Reading a nanobody interface on a bacterial DNA ligase

The most distinctive feature of this site is an aromatic side chain: a phenylalanine on a strand, on a surface otherwise rich in charged residues. It belongs to an ATP-dependent DNA ligase from an Acidobacteriota bacterium, an enzyme that seals breaks in DNA.

Target: MTHTCFVCGWSEPRGSRPFFAALLLGIPDEQGELRYVGRVASGFTDAQLGLVWKQLQALKSRTSPLAVIPETKERAHWVKPKLAVRVQFSGWMKDGRLRRPVFEGLEIDARRERAHKERSAIAADATRRD

The binder is a nanobody, numbered sequentially along the chain shown, and it contacts the target through its three variable loops.

Starting nanobody: EVQLLESGGGLVQPGGSLRLSCAASGRTLSLLIMGWFRQAPGKGREFVATIALILGGTYYGDSVKGRFTISRDNSKNTAYLQMNSLRAEDTAVYYCAASDHFGRYISDPNEYEYWGQGTQVTVSS

Backbone model:
Amino acid sequence: MTHTCFVCGWSEPRGSRPFFAALLLGIPDEQGELRYVGRVASGFTDAQLGLVWKQLQALKSRTSPLAVIPETKERAHWVKPKLAVRVQFSGWMKDGRLRRPVFEGLEIDARRERAHKERSAIAADATRRD
Amino acid sequence: EVQLLESGGGLVQPGGSLRLSCAASGRTLSLLIMGWFRQAPGKGREFVATIALILGGTYYGDSVKGRFTISRDNSKNTAYLQMNSLRAEDTAVYYCAASDHFGRYISDPNEYEYWGQGTQVTVSS
Repeated sequence: MTHTCFVCGWSEPRGSRPFFAALLLGIPDEQGELRYVGRVASGFTDAQLGLVWKQLQALKSRTSPLAVIPETKERAHWVKPKLAVRVQFSGWMKDGRLRRPVFEGLEIDARRERAHKERSAIAADATRRD
Repeated sequence: EVQLLESGGGLVQPGGSLRLSCAASGRTLSLLIMGWFRQAPGKGREFVATIALILGGTYYGDSVKGRFTISRDNSKNTAYLQMNSLRAEDTAVYYCAASDHFGRYISDPNEYEYWGQGTQVTVSS
């Protein structure tokens, strides 16, 4: 299963892991308030870790964007929810959290790919009509 | 770096309909939400409706639920507000708003970075 989530924060790295231990994820509820749905710690290439980390530094916030702040054992650092990510997961837990989420990529990259394909399809169709 | 241009406002009788459009230009791929606020004389900006551009969710103010519908056309970077069953109290300047982040409160105008110039909607017999 795949879902798009907003990055609401990150947790302190542990051991030798650079940058962050996990991304803290939120999804809008029916009222448009961000609900915490879990953390994603795996699925990043080394390059993706660095790129995501750079973006997180530009988005730091002193306040949480989440409607209900989760209890975490690691220190959480909050960010403005600008960064959208795709995650693969095994299903929904009873408390509404993602089961075993794995990072798949940034949503903005998928949107750029779709926009480029749409322009190419429109141009090809216009040429074909002649 | 994002510009918003509203259109479709005007004078309409009670019970009538109007369709507002908001065309976005510039760095539009970064936008996450687009929506509408309205402001009547002597009042603050009131949340009308917002659409989440990635997830597709729609959100409405209590005073317009069931009468207004927000939609969008990704190929044109345009959001639409279909306003039905209009009432005198819907008279206001309607502002398109957008943001490159999803805010804590979707109904809070401070969560929106980009604003249009506004379009007047007048509901009068």

The phenylalanine is the target's F6. Nearby lie the target's P28, G32, E33 and L34, the loop residues K80 to K82, and a helix carrying E107, I108, R111 and R112. Every structure and every effect described here comes from a computer model, and nothing has been checked in the laboratory. In each step, mutations are tried on the best design so far, the template.

1. The third loop's R104 forms a salt bridge with the target's E33, packs against P65 and hydrogen-bonds to the backbone of A67, while its neighbor I106 only grazes Q31 and G32. What do R104Y and I106L do together? The pair is predicted to be strongly deleterious, and the template stays. The model finds no reliable placement for the variant, so its new contacts cannot be read. Tyrosine has no positive charge to offer E33, which may be part of the reason, but I106L is not tested apart from it.

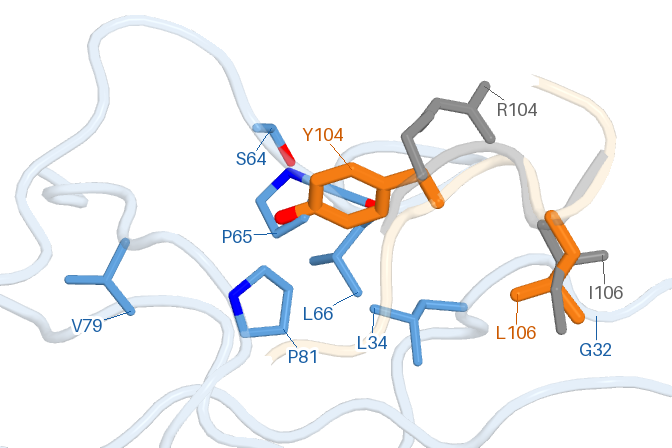
R104Y and I106L laid onto the earlier design's pose, with old side chains gray, new ones orange and target residues, including G32, L34 and P65, blue. The close-ups each come from a single predicted structure, whose polar contacts are dashed; only those that persist from model to model count as bonds in the text.

2. In the second loop, I54 packs against the target's T4, E107 and R111, while L53 has no lasting contact. How does the pair L53E and I54Y fare? Predicted affinity decreases sharply, so the template is unchanged. Again no dependable pose emerges. Tyrosine is larger and more polar than isoleucine and may suit this spot poorly, though the new charge at 53 could matter as well.

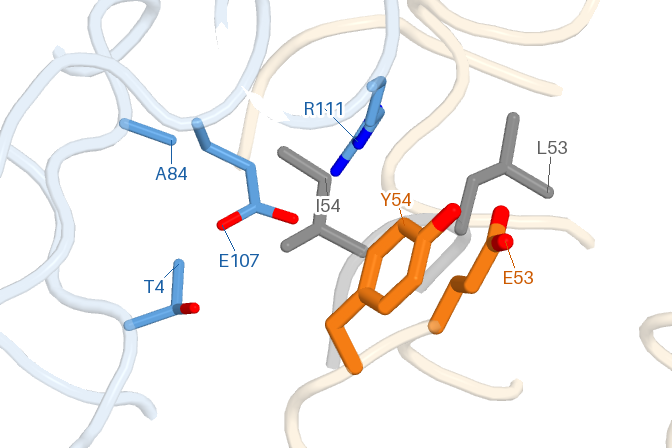
I54Y and L53E beside the target's T4, A84, E107 and R111.

3. L29, in the first loop, gives a backbone hydrogen bond to the target's R111 and packs against R112. Y105, in the third, lightly touches E33. What follows from L29I with Y105R? This variant scores far below the template, which is kept. The binding pose is lost in the model, and the earlier contacts do not say why: on charge alone, an arginine near E33 looks reasonable.

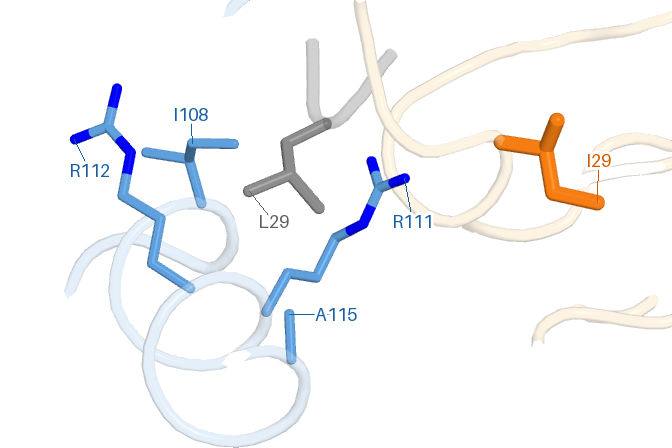
L29I laid onto the earlier design's pose, near the target's I108, R111, R112 and A115.

4. Suppose L29I returns, now with A52I in the second loop, where the alanine has no steady contact. Does the pair help? It is expected to enhance affinity, and both mutations enter the template. I29 keeps its backbone hydrogen bond to R111 and packs against I108 and R111, while I52 gains packing on P28. Elsewhere, I54 reaches F6, Y59 hydrogen-bonds to the backbone of D29, and R104 does the same to L66 but gives up P65; D100 no longer packs on K82. Added apolar surface is a likely contributor, but the two mutations are not separated.

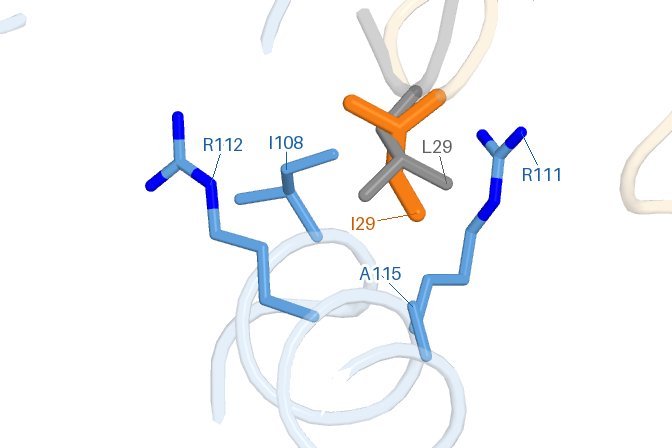
L29I beside the target's I108, R111, R112 and A115.

5. L32, in the first loop, packs against F6 and K82, and I106 now packs against G32. What if both turn polar, as L32Q and I106S? The predicted effect is negative, and the template holds. Q32 stays on F6 and its side chain hydrogen-bonds to the backbone of K82, but S106 merely brushes Q31. H101 also loses K80, and R104 its bond to L66. The new hydrogen bond apparently does not repay the lost apolar contact.

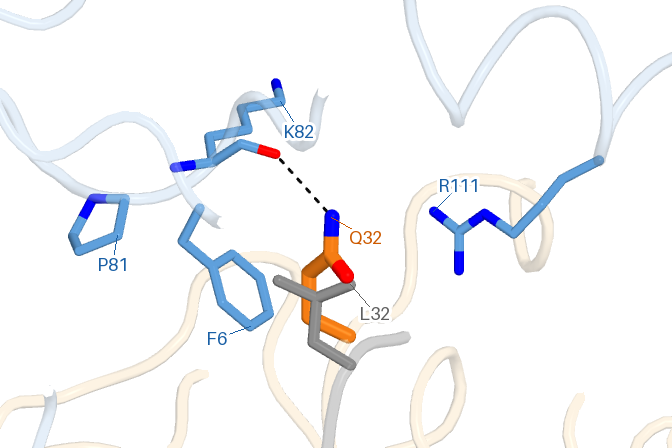
L32Q near the target's F6, P81, K82 and R111.

6. What if two contacting side chains shrink, through I29S in the first loop and Y105G in the third? The model expects a large drop in affinity, and neither mutation is kept. Before the change, I29 packs on I108 and R111 and Y105 packs on E33; afterwards, no trustworthy pose remains. The loss of side-chain bulk at both places is a plausible cause, with the shares unknown.

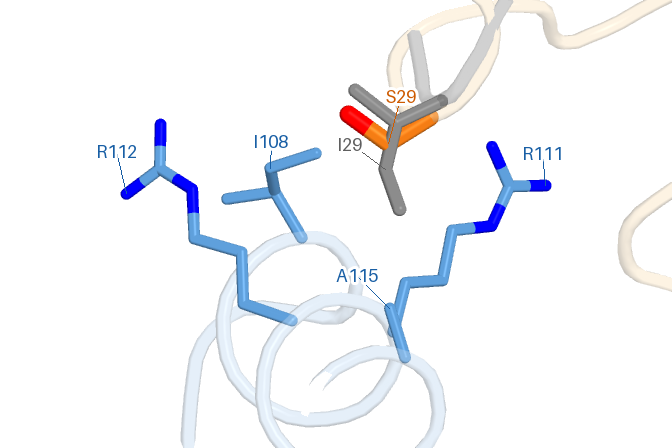
I29S beside the target's I108, R111, R112 and A115.

7. S30 just touches the target's I108 and R111, while D100 holds a salt bridge with K82. What happens with S30R and D100N? Together they are predicted to be highly deleterious, so the template stands. R30 comes close to R112, a like charge, and N100 keeps only a faint contact with K82. R104 also loses its bond to L66. Both changes make the charge pattern less favorable, which probably explains at least part of the fall.

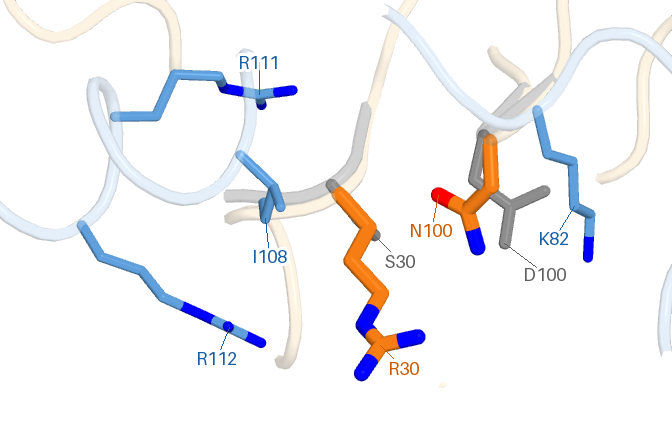
S30R and D100N near the target's K82, I108, R111 and R112.

8. D100E keeps the acid and lengthens its side chain; F102Y keeps the ring and adds a hydroxyl. Are such conservative mutations felt? Yes: predicted affinity increases greatly, and both join the template. E100 retains the salt bridge with K82. Y102 still packs against F6, P28, G32 and L34 and shares a backbone-to-backbone hydrogen bond with P81, while its side chain adds one to the backbone of G32. R104 now pairs with E33 and packs on P65, letting go of L66. The extra polar contact at 102 may help, though the pair is tested only together.

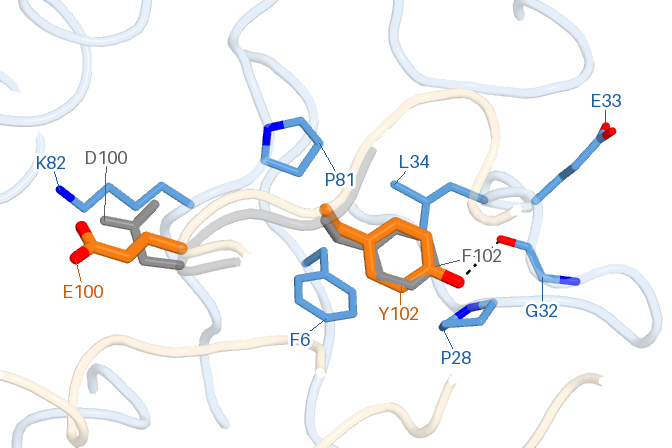
F102Y and D100E among the target's F6, P28, G32, E33, L34, P81 and K82.

9. Y59, in the second loop, packs along E30, Q31 and G32 and hydrogen-bonds to the backbone of D29. Would a positive charge serve there, with Y59R beside Y105F? The pair is expected to reduce affinity substantially, and the template remains. R59 even adds a bond to the backbone of E30, but it no longer packs on Q31. F105 touches E33 as lightly as the tyrosine did. I106 gains G32, yet R104 loses its salt bridge with E33, a loss that may outweigh the gains.

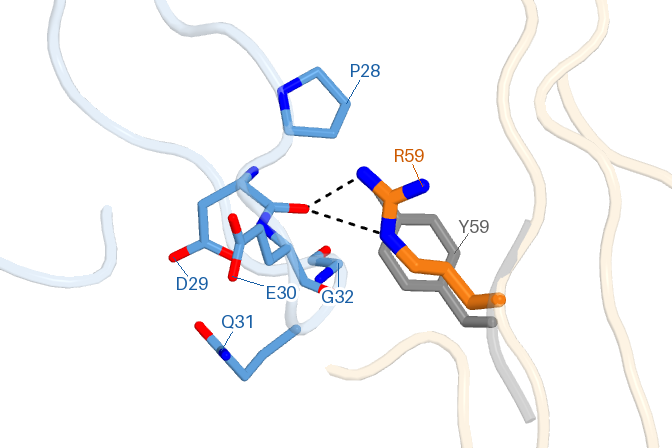
Y59R near the target's P28, D29, E30, Q31 and G32.

10. What becomes of the third loop if its acid and its aromatic ring both go, as E100T and Y102N? This design scores far below the template, which carries on unaltered. The model no longer gives a believable pose. Threonine cannot form the salt bridge with K82, and asparagine has no ring to lay against F6; either loss could contribute.

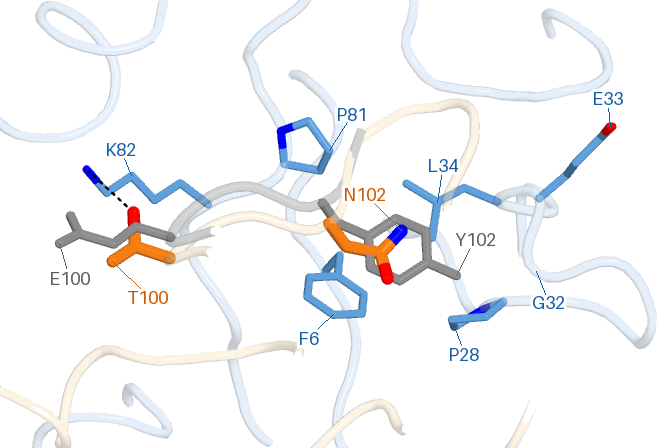
Y102N and E100T beside the target's F6, P28, G32, E33, L34, P81 and K82.

11. Can a larger ring at one position offset a lost ring at another, with Y59W and Y102I? The predicted effect is strongly negative, and the template is retained. W59 gains contacts, packing from P28 through G32 and bonding to the backbones of D29 and E30. I102, however, keeps only F6, losing both hydrogen bonds and the rest of its packing. I106 picks up G32, while R104 loses E33. The smaller, non-aromatic side chain at 102 is a reasonable suspect, but W59 is not cleared.

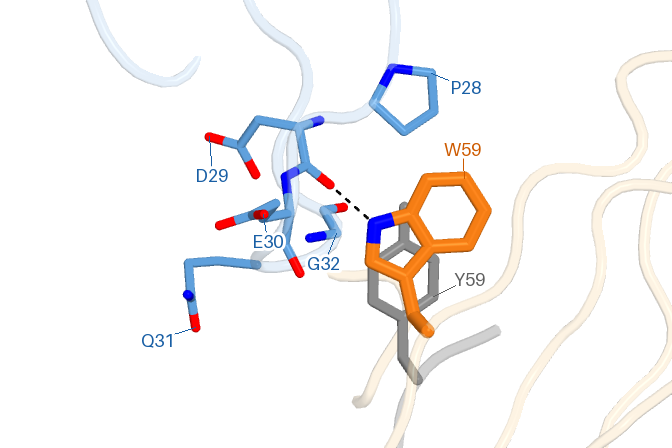
Y59W near the target's P28, D29, E30, Q31 and G32.

12. Methionine is long, flexible and apolar. Can it stand in for the tyrosine, as Y102M, alongside H101T? The combination is predicted to be deleterious, though less severely than the previous pair, and the template stays. M102 packs on F6, L34 and P81 and keeps the backbone bond with P81, but loses P28 and the side-chain bond to G32. T101 packs on P81 and K82. R104 gives up E33 and P65 for the backbone of A67, and I106 gains G32. The lost salt bridge is a plausible cost.

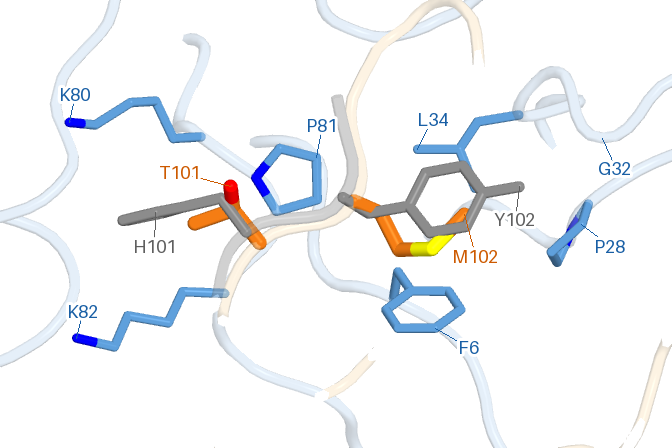
Y102M and H101T among the target's F6, P28, G32, L34, K80, P81 and K82.

13. H101 packs against K82. What does H101I do on its own? It is predicted to be beneficial, and it enters the template. I101 packs on K80 and P81 instead of K82, and I106 now packs on G32. An apolar side chain probably suits the proline better than histidine does, and here the gain belongs to one mutation.

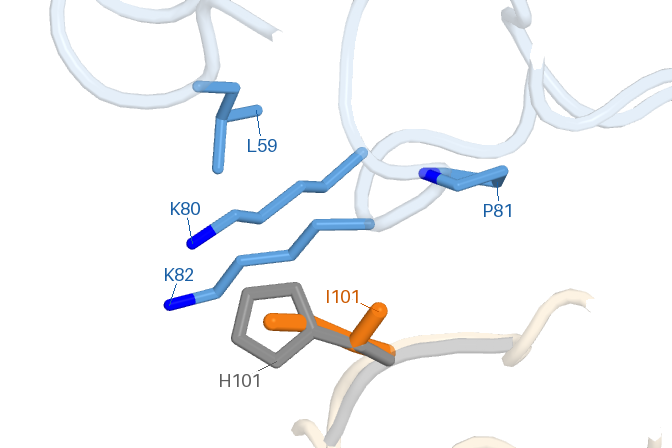
H101I near the target's L59, K80, P81 and K82.

14. L31, in the first loop, offers R111 a backbone hydrogen bond. If the backbone makes the contact, does the side chain matter in L31Q? It does: predicted affinity decreases markedly, and the template is unchanged. Q31 packs on I108 but loses the bond to R111, as does I29, and L32 comes away from F6 and K82. I52 gains F6, and I54 gains A84 and a backbone bond to R111, without making up the difference. The polar side chain may unsettle the loop.

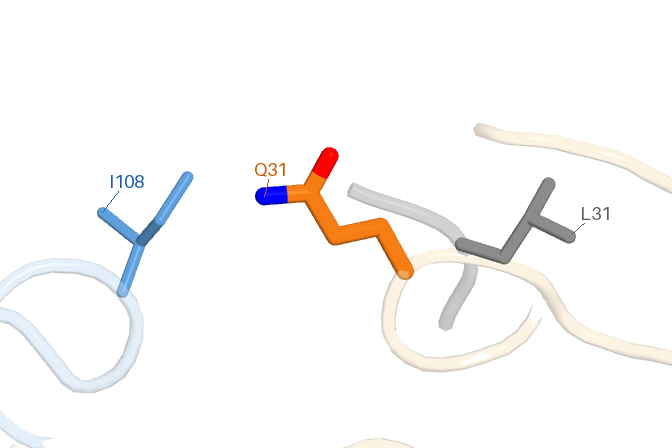
L31Q beside the target's I108.

15. L55 packs on the target's T4 and P28, and I101 on K80 and P81. What do L55G and I101P do to these contacts? The pair is expected to reduce affinity severely, so the template is kept. No pose can be trusted. Glycine has no side chain with which to cover T4 and P28, a likely but unisolated part of the problem.

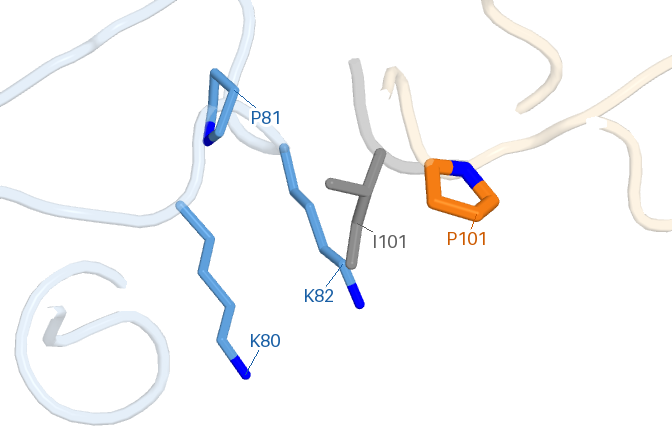
I101P near the target's K80, P81 and K82.

The best design overall is therefore the template from step 13, carrying L29I, A52I, D100E, H101I and F102Y. It is predicted to bind far better than the starting nanobody.

Final nanobody: EVQLLESGGGLVQPGGSLRLSCAASGRTISLLIMGWFRQAPGKGREFVATIILILGGTYYGDSVKGRFTISRDNSKNTAYLQMNSLRAEDTAVYYCAASEIYGRYISDPNEYEYWGQGTQVTVSS

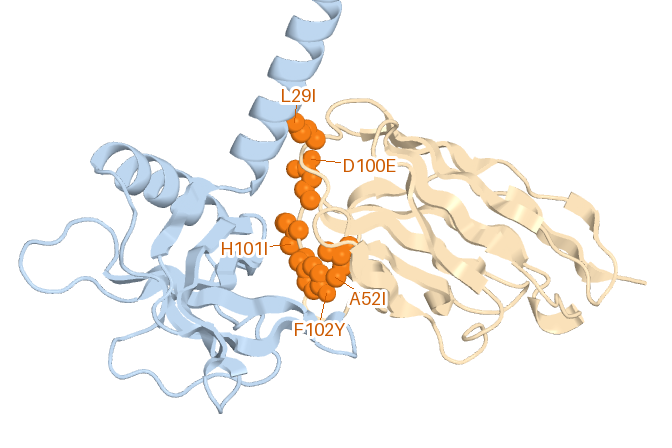
The whole final complex, with the target pale blue, the binder pale orange and the side chains that differ from the start shown as orange spheres.

What does this target want from a binder? The predictions favor an aromatic residue at 102, against the target's F6, P28 and L34. Tyrosine also reaches G32, whereas asparagine, isoleucine and methionine all appear in losing pairs. They favor an acid at 100 to meet K82, and arginine at 104 to meet E33. At 101, isoleucine is supported by a test of its own; threonine and proline appear only in losing pairs.

Around these, apolar side chains seem to suit positions 29, 32, 52, 54, 55 and 106, where they cover F6, T4, P28, G32 and the helix. Leucine at 31 has the clearest support, since glutamine alone is costly there. Tyrosine looks best at 59, because both arginine and tryptophan lose despite added hydrogen bonds, and it is the safer choice at 105, though no step isolates either position.

What is best avoided, on these predictions, is a positive charge at 30, close to R112; loss of the charges at 100 and 104; and polar or shrunken side chains where apolar ones pack. Most of these warnings come from paired mutations, so they are leads to test one at a time. A new hydrogen bond is also no guarantee of a gain if other contacts are lost.